# Swaps in a minibinder against a CheX-like protein

The target is a chemotaxis phosphatase CheX-like domain-containing protein from Acidobacteriaceae, possibly just one domain of it.

Target sequence: MPAAHFSTWMDHSVAEVLESMCFLTAEESTLPMEQHGEALVSRRLEFRGPELGCFGVQTTLPTARMIACNLLGEELEEITEEQAGEAVGEIANMVCGAFLARFEAKQAFDLTHPHMDHPLEQSEASATRISRSFLIEEGGLIAWMEIEEGK

Starting binder, 68 residues: DLEEEIREAVALVQYLLANSENFEFLEKIFRHRLRAYEEDEDGDEEEKEQMIRFLNLIIETIERRRNR

The two are predicted to dock like this:
Amino acid sequence: MPAAHFSTWMDHSVAEVLESMCFLTAEESTLPMEQHGEALVSRRLEFRGPELGCFGVQTTLPTARMIACNLLGEELEEITEEQAGEAVGEIANMVCGAFLARFEAKQAFDLTHPHMDHPLEQSEASATRISRSFLIEEGGLIAWMEIEEGK
Amino acid sequence: DLEEEIREAVALVQYLLANSENFEFLEKIFRHRLRAYEEDEDGDEEEKEQMIRFLNLIIETIERRRNR
Repeated sequence: MPAAHFSTWMDHSVAEVLESMCFLTAEESTLPMEQHGEALVSRRLEFRGPELGCFGVQTTLPTARMIACNLLGEELEEITEEQAGEAVGEIANMVCGAFLARFEAKQAFDLTHPHMDHPLEQSEASATRISRSFLIEEGGLIAWMEIEEGK
Repeated sequence: DLEEEIREAVALVQYLLANSENFEFLEKIFRHRLRAYEEDEDGDEEEKEQMIRFLNLIIETIERRRNR
């Protein structure tokens, strides 16, 4: 039952990336992300290697802009929506990479390029899914992962 | 050997960098982080030096990928 470690690994991976790259503290949250008319920014990637699956990050546009601001060292007013989306994509890359490194695989995982998340119409029925919610200053962020169990 | 440890860290990050198409955006991110560590006077000096070396290797990797 390795899934018991995955929630802890996710929490640590998110915290490490946000603290080291964005100077942001992410607090674990049990509450749903508040979404009252705000645009959402979502990015998803797939990974292949010793384990197969997908990883994604979702947040609101205001939060994505704050993340981009901190990543780039620019003023919030200078952040475009495109940069906010790219920032969420790179957060997904870094958190997923940090998570996968905990498998002690040392061999390569192949990751797809982060892309806009589409509704999952055909979810893997046998996949293990982990979803963790975080509160970051003014908004919420969700990091999630699905690992296929068809072995 | 510290040099080998840094090289292994760069190899790990190469998976992350292969999944990005916007190398200009990535370079901005890592140069900002490098500057932040260079200006930080409160952190563990050994950790700072390791991070600075790591970030410089990341930036070099990004520059090589842009020159393909």

The site spans helices and loops. Binder helix 1 lies against target N93, M94, F109 and L111, the following loop meets target E86, E90 and H113, and helix 2 covers target M21, F23, L71 and L72. All structures and binding outcomes here are computed predictions, not measurements.

Each candidate makes swaps in the working design, the best binder so far.

## L16→H + K28→E

Carrying L16→H + K28→E, the binder is predicted to bind worse than the start. Binder L16 originally rests against target N93 and M94, and binder K28 against target L72. The candidate cannot be placed reliably, so the contacts do not explain the loss.

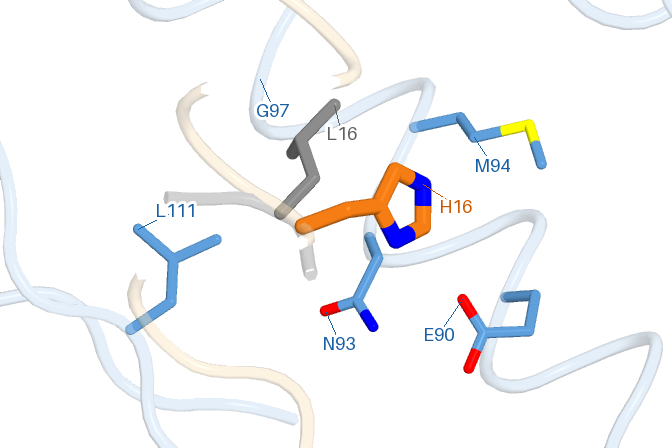
L16→H near target N93 and M94, with the old side chain gray, the new one orange and target residues blue. Throughout, dashed lines are the polar contacts of just the one model drawn; only those that persist from model to model count as bonds in the text.

## K28→Q + F30→L

K28→Q + F30→L is modelled as roughly binding-neutral and is not kept. The glutamine retains target L72 and adds a hydrogen bond to E74, while the smaller leucine nearly loses target M21. The effects may offset each other.

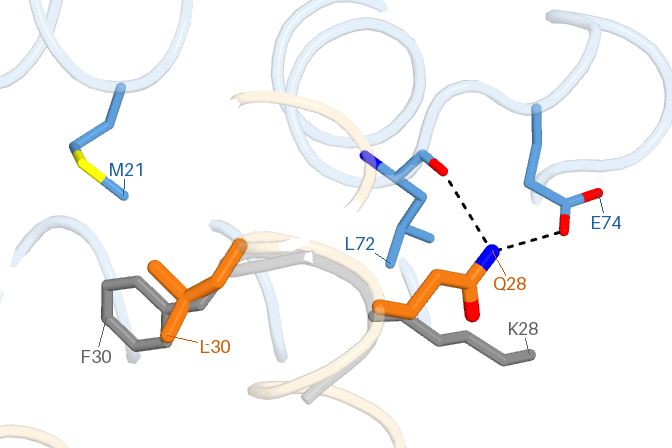
K28→Q + F30→L with target M21, L72 and E74.

## I29→N + R33→K + Y37→S

With I29→N + R33→K + Y37→S introduced, predicted affinity falls. Beforehand, the isoleucine touches target L71, the arginine meets target S20, M21 and F23, and the tyrosine has no steady partner. No dependable complex emerges, though a polar asparagine plausibly suits target L71 poorly.

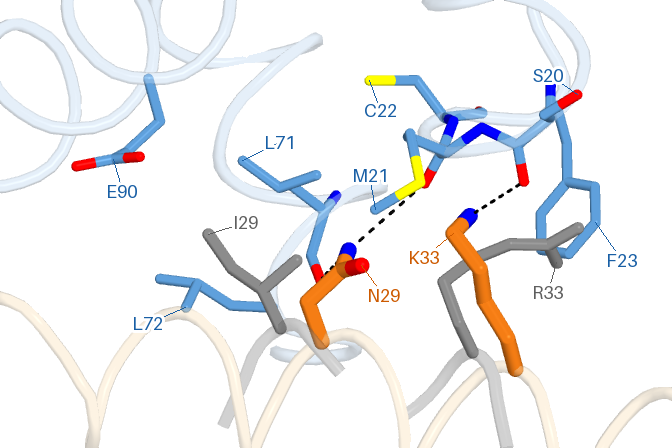
I29→N + R33→K with target S20, M21, F23 and L71.

## Y15→W + R33→L

Carrying Y15→W + R33→L, the binder improves in predicted binding and becomes the working design. The tryptophan keeps target F109 and adds G97, L100 and L111. The leucine gives up a hydrogen bond to the target S20 backbone but stays against M21 and F23, a hydrophobic patch that may prefer an uncharged partner. Binder H32 also gains hydrogen bonds to the target backbone at L71 and G73.

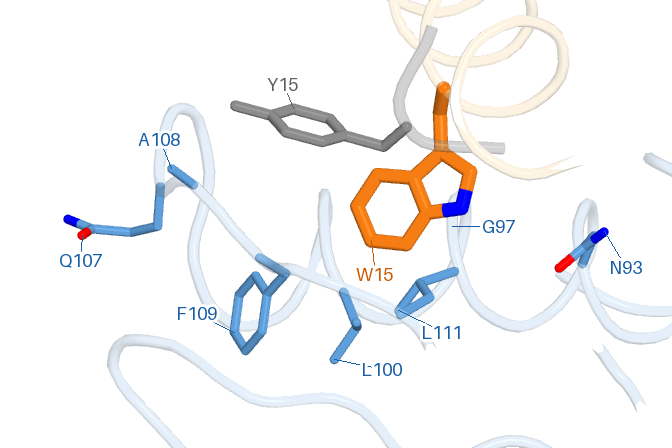
Y15→W with target G97, L100, F109 and L111.

## A9→I + A18→K + H32→N

A9→I + A18→K + H32→N is a large predicted gain, and all three carry forward. The isoleucine newly reaches target S20, and the lysine grazes target Q107 and F109. The compact asparagine keeps hydrogen bonds to the target backbone at N70 and L71, losing the one to G73. Elsewhere, binder L12 gains target M21, and binder E21 hydrogen-bonds to target H113. No single swap can take the credit.

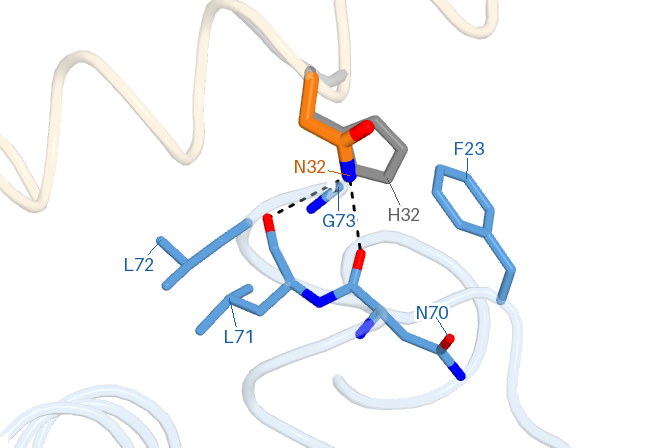
H32→N beside target N70, L71, L72 and G73.

## L16→Y + E21→H + N32→Y

With L16→Y + E21→H + N32→Y introduced, computed affinity falls sharply. The replaced residues meet target E90 and M94, H113, and the N70–G73 stretch, respectively. The new arrangement is uncertain, but the bulky tyrosines may not fit.

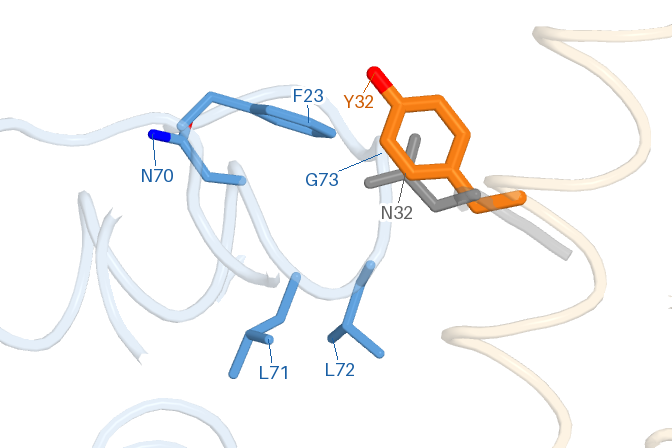
N32→Y beside target N70, L71, L72 and G73.

## L12→I + S20→V

Carrying L12→I + S20→V, the binder is expected to bind less well than the working design. The isoleucine keeps target V17 and M21 and adds M94. Valine, however, lacks the hydroxyl that bonds to target E90, and binder E21 loses its hydrogen bond to target H113. These polar losses may outweigh the extra packing.

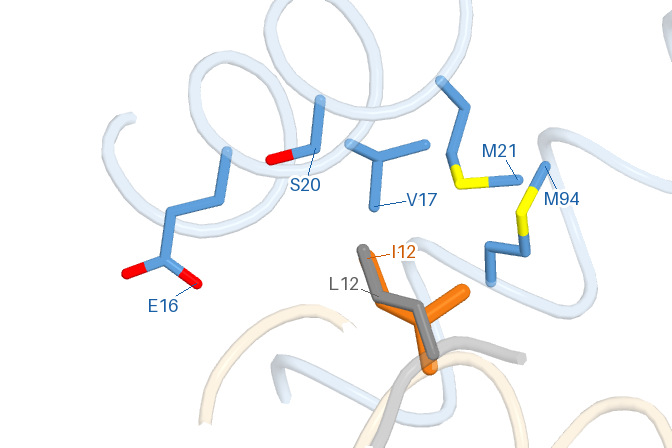
L12→I among target V17, M21 and M94.

## L16→Y + A36→L

L16→Y + A36→L is a large loss for modelled binding. The tyrosine keeps target E90 and M94 and adds hydrogen bonds to E90, while binder position 36 stays on target F23. Yet binder I9 and L12 lose target S20 and M21, respectively, suggesting that added bulk displaces helix 1.

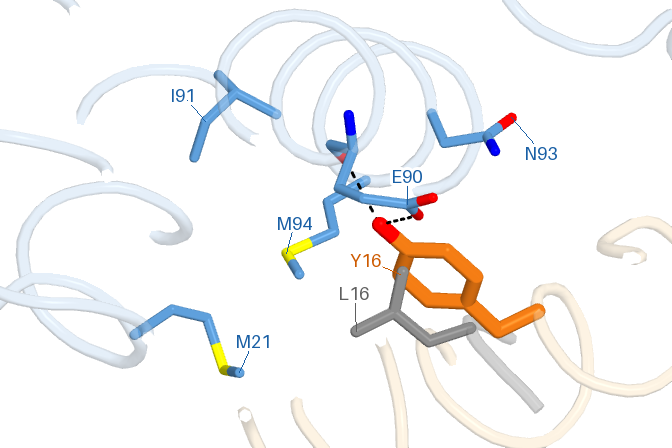
L16→Y with target E90, N93 and M94.

## L16→F + I29→R + L33→F

With L16→F + I29→R + L33→F introduced, predicted affinity drops steeply. Rings replace the leucines facing target M94, M21 and F23, and a charge replaces the isoleucine against target L71. Crowding or a buried charge could be responsible, but there is no trustworthy structure to check.

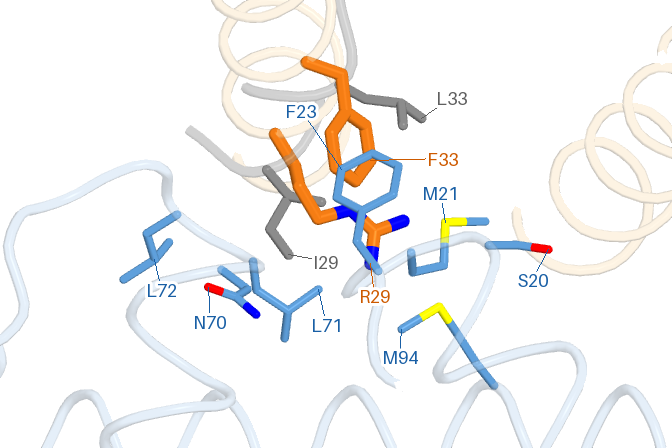
I29→R + L33→F with target M21, F23 and L71.

## E8→K + F25→R

Carrying E8→K + F25→R, the binder is impaired in computed binding. The lysine removes a like-charge pairing with target E16, and the arginine forms salt bridges with target E86 and E90. Those may not repay losing the phenylalanine's contacts with target Q83 and A87, along with binder N22's hydrogen bond to target E86.

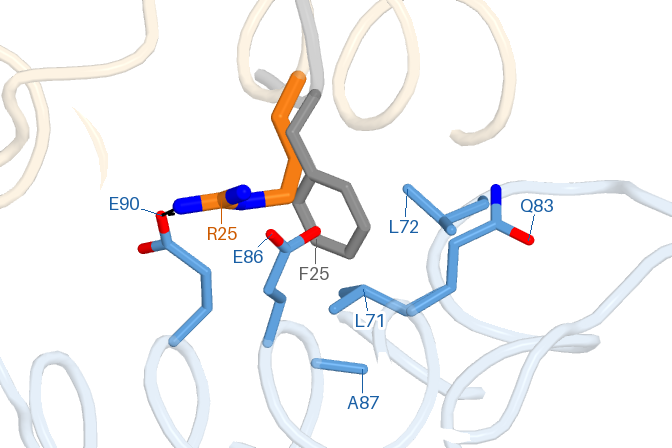
F25→R with target L72, E86 and E90.

## L12→Y + N32→Y

L12→Y + N32→Y is a large predicted loss. Binder Y12 extends to target M94 and A98 and hydrogen-bonds to target S20. Binder Y32 still touches target L72 and G73 but forfeits the backbone bonds to N70 and L71, a likely part of the cost.

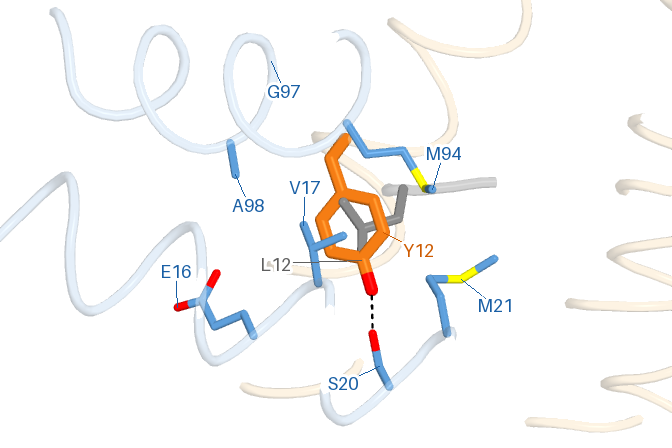
L12→Y with target V17, S20, M21, M94 and A98.

## L12→R + W15→Y

With L12→R + W15→Y introduced, modelled affinity falls. The arginine trades target M21 for M94, bringing a probably unwelcome charge into hydrophobic surroundings. The tyrosine regains target F109 but lacks tryptophan's hydrogen bonds to target N93.

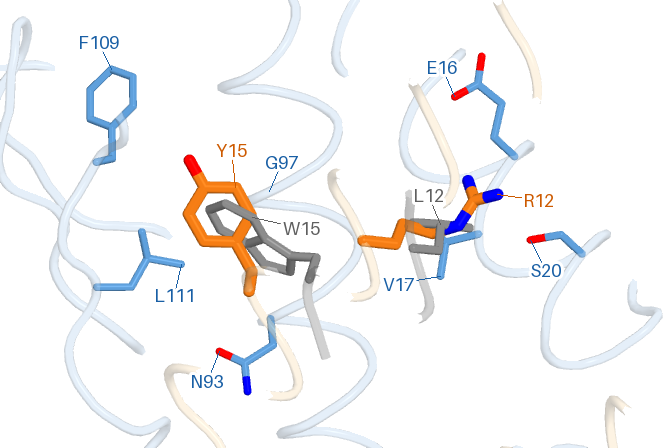
L12→R + W15→Y with target V17, N93, G97 and F109.

## A11→Q + L12→F + A36→L

Carrying A11→Q + L12→F + A36→L, the binder is predicted to bind more weakly. The phenylalanine leaves target V17 and M21 and only skims M94, suggesting a poor fit. Binder position 11 remains peripheral, and position 36 keeps target F23.

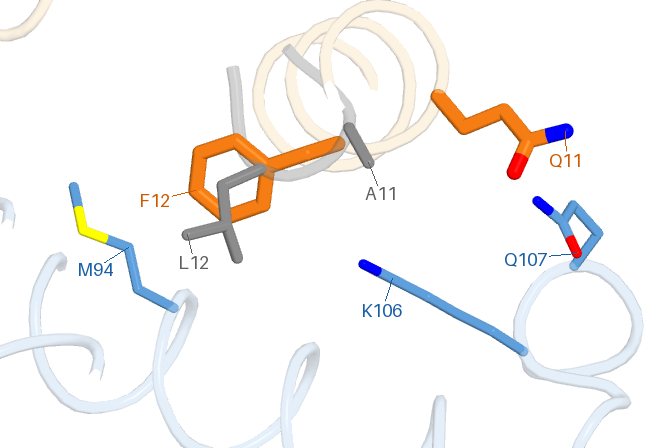
A11→Q + L12→F near target M94, K106 and Q107, with the old binder laid onto the new pose.

## I9→T + W15→L

I9→T + W15→L is a gain for predicted binding, and both swaps join the working design. Each new residue touches less: threonine only brushes target S20 and M21, and leucine keeps just target G97. However, binder N19 recovers target L111 and a backbone hydrogen bond to H113, perhaps because smaller side chains let helix 1 settle.

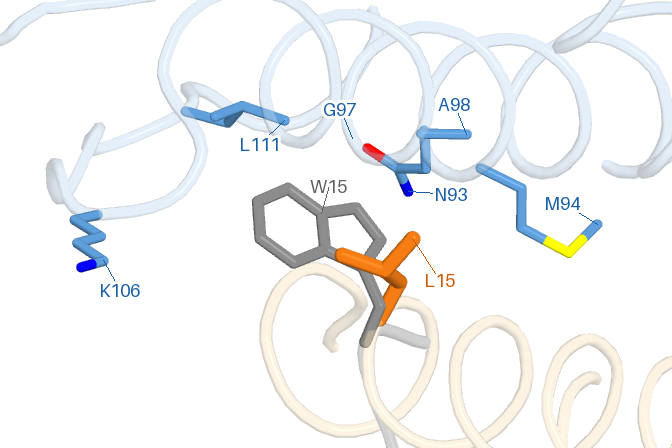
W15→L with target N93, G97 and L111.

## I6→Y + E21→D + F25→L

With I6→Y + E21→D + F25→L introduced, computed affinity rises, and all three are kept. The tyrosine has no steady target contact, and the aspartate preserves the hydrogen bond to target H113. The leucine covers less than phenylalanine, retaining target L72 and E86, while binder I29 gains target L72. These contacts do not clearly explain the gain.

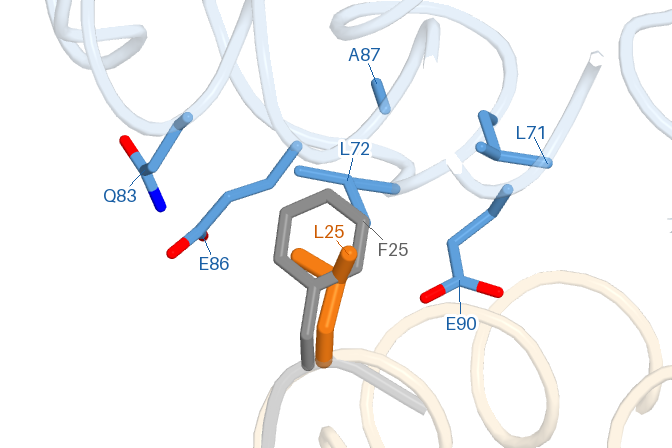
F25→L with target L72, E86 and E90.

## V10→A + L15→W + E39→A

Carrying V10→A + L15→W + E39→A, the binder is about unchanged in modelled binding, so the working design stands. Tryptophan restores hydrogen bonds to target N93, while binder N19 shifts from target L111 and H113 to N93, apparently an even trade. The other swapped positions make no lasting target contact.

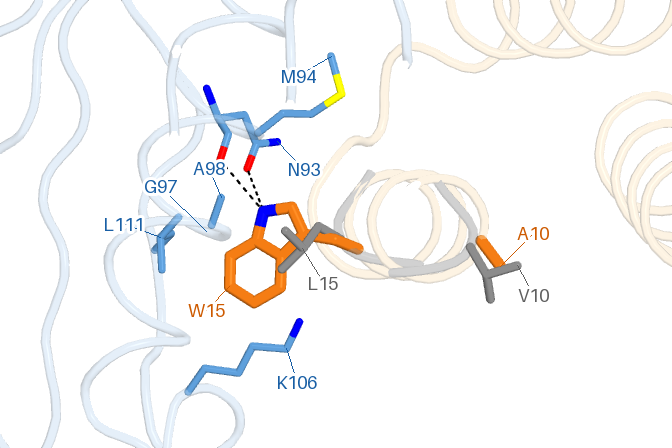
V10→A + L15→W with target N93, G97 and L111.

## R7→P + E8→I + L15→W

R7→P + E8→I + L15→W is predicted to be roughly binding-neutral and is set aside. The tryptophan repeats the same trade, and the isoleucine touches target E16 without the like charge. Proline, off the interface, could strain helix 1, but its effect cannot be separated.

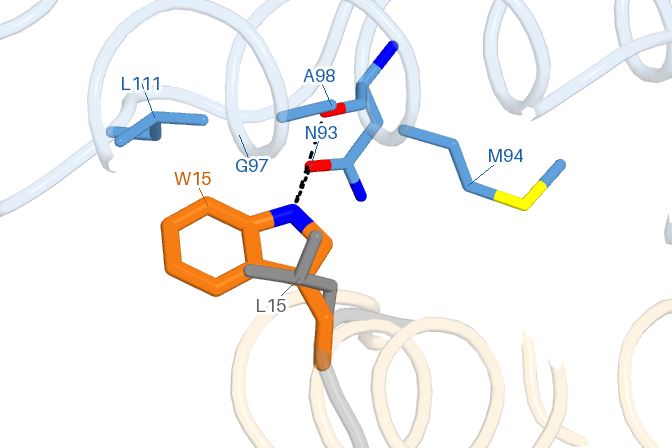
L15→W with target N93, G97 and L111.

## E8→R + L12→H

With E8→R + L12→H introduced, expected affinity falls. The arginine forms a salt bridge with target E16. The histidine loses that residue but keeps target V17, M21 and M94, where its polar ring probably fits less well than leucine.

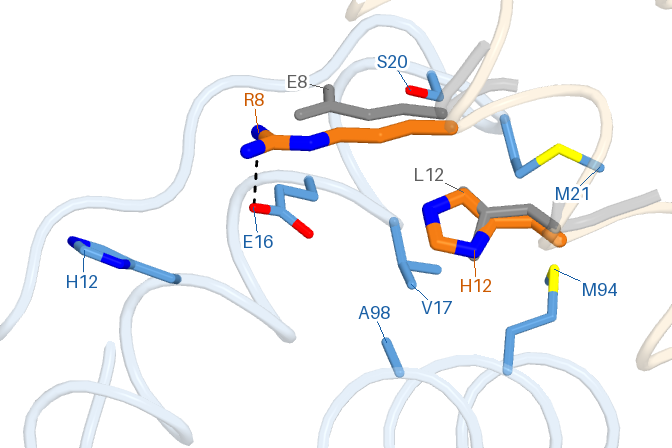
E8→R + L12→H with target E16, V17, M21 and M94.

## The final design

The best design overall carries I6→Y + A9→T + Y15→L + A18→K + E21→D + F25→L + H32→N + R33→L. It is predicted to bind far better than the start, with a confidently modelled interface.

Final sequence: DLEEEYRETVALVQLLLKNSDNFELLEKIFRNLLRAYEEDEDGDEEEKEQMIRFLNLIIETIERRRNR

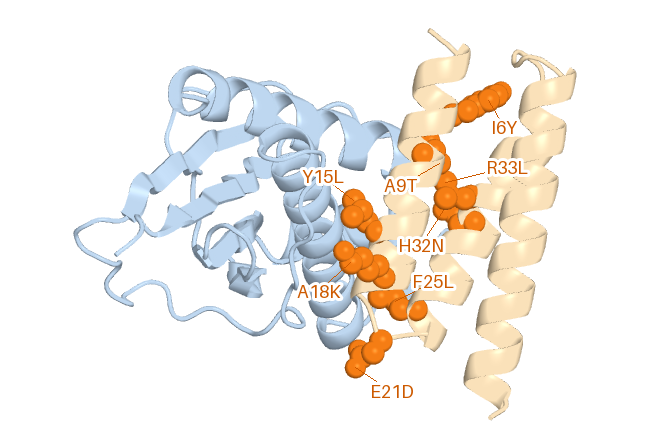
The final complex, target pale blue and binder pale orange, with side chains that differ from the start as orange spheres.

## What this target wants from a binder

Because swaps always come in groups, single-position preferences are inferences. The predictions favor medium-sized aliphatic side chains: binder L12 against target V17, M21 and M94, binder L16 against target E90 and M94, binder L25 and I29 around target L72, and binder L33 against target M21 and F23. At binder position 15, over target G97, leucine suffices and tryptophan appears tolerated.

They also favor compact polar partners: binder S20 for target E90, binder D21 for target H113, and binder N32 for the target backbone at N70 and L71. Binder N19 adds a backbone bond to target H113, and binder K28 a salt bridge to target E74.

On the binder, the predictions argue against replacing L12, putting rings at 16, polar or charged residues at 29, tyrosine at 32 or leucine at 36. New salt bridges and hydrogen bonds do not rescue predicted binding in candidates that disturb the hydrophobic fit.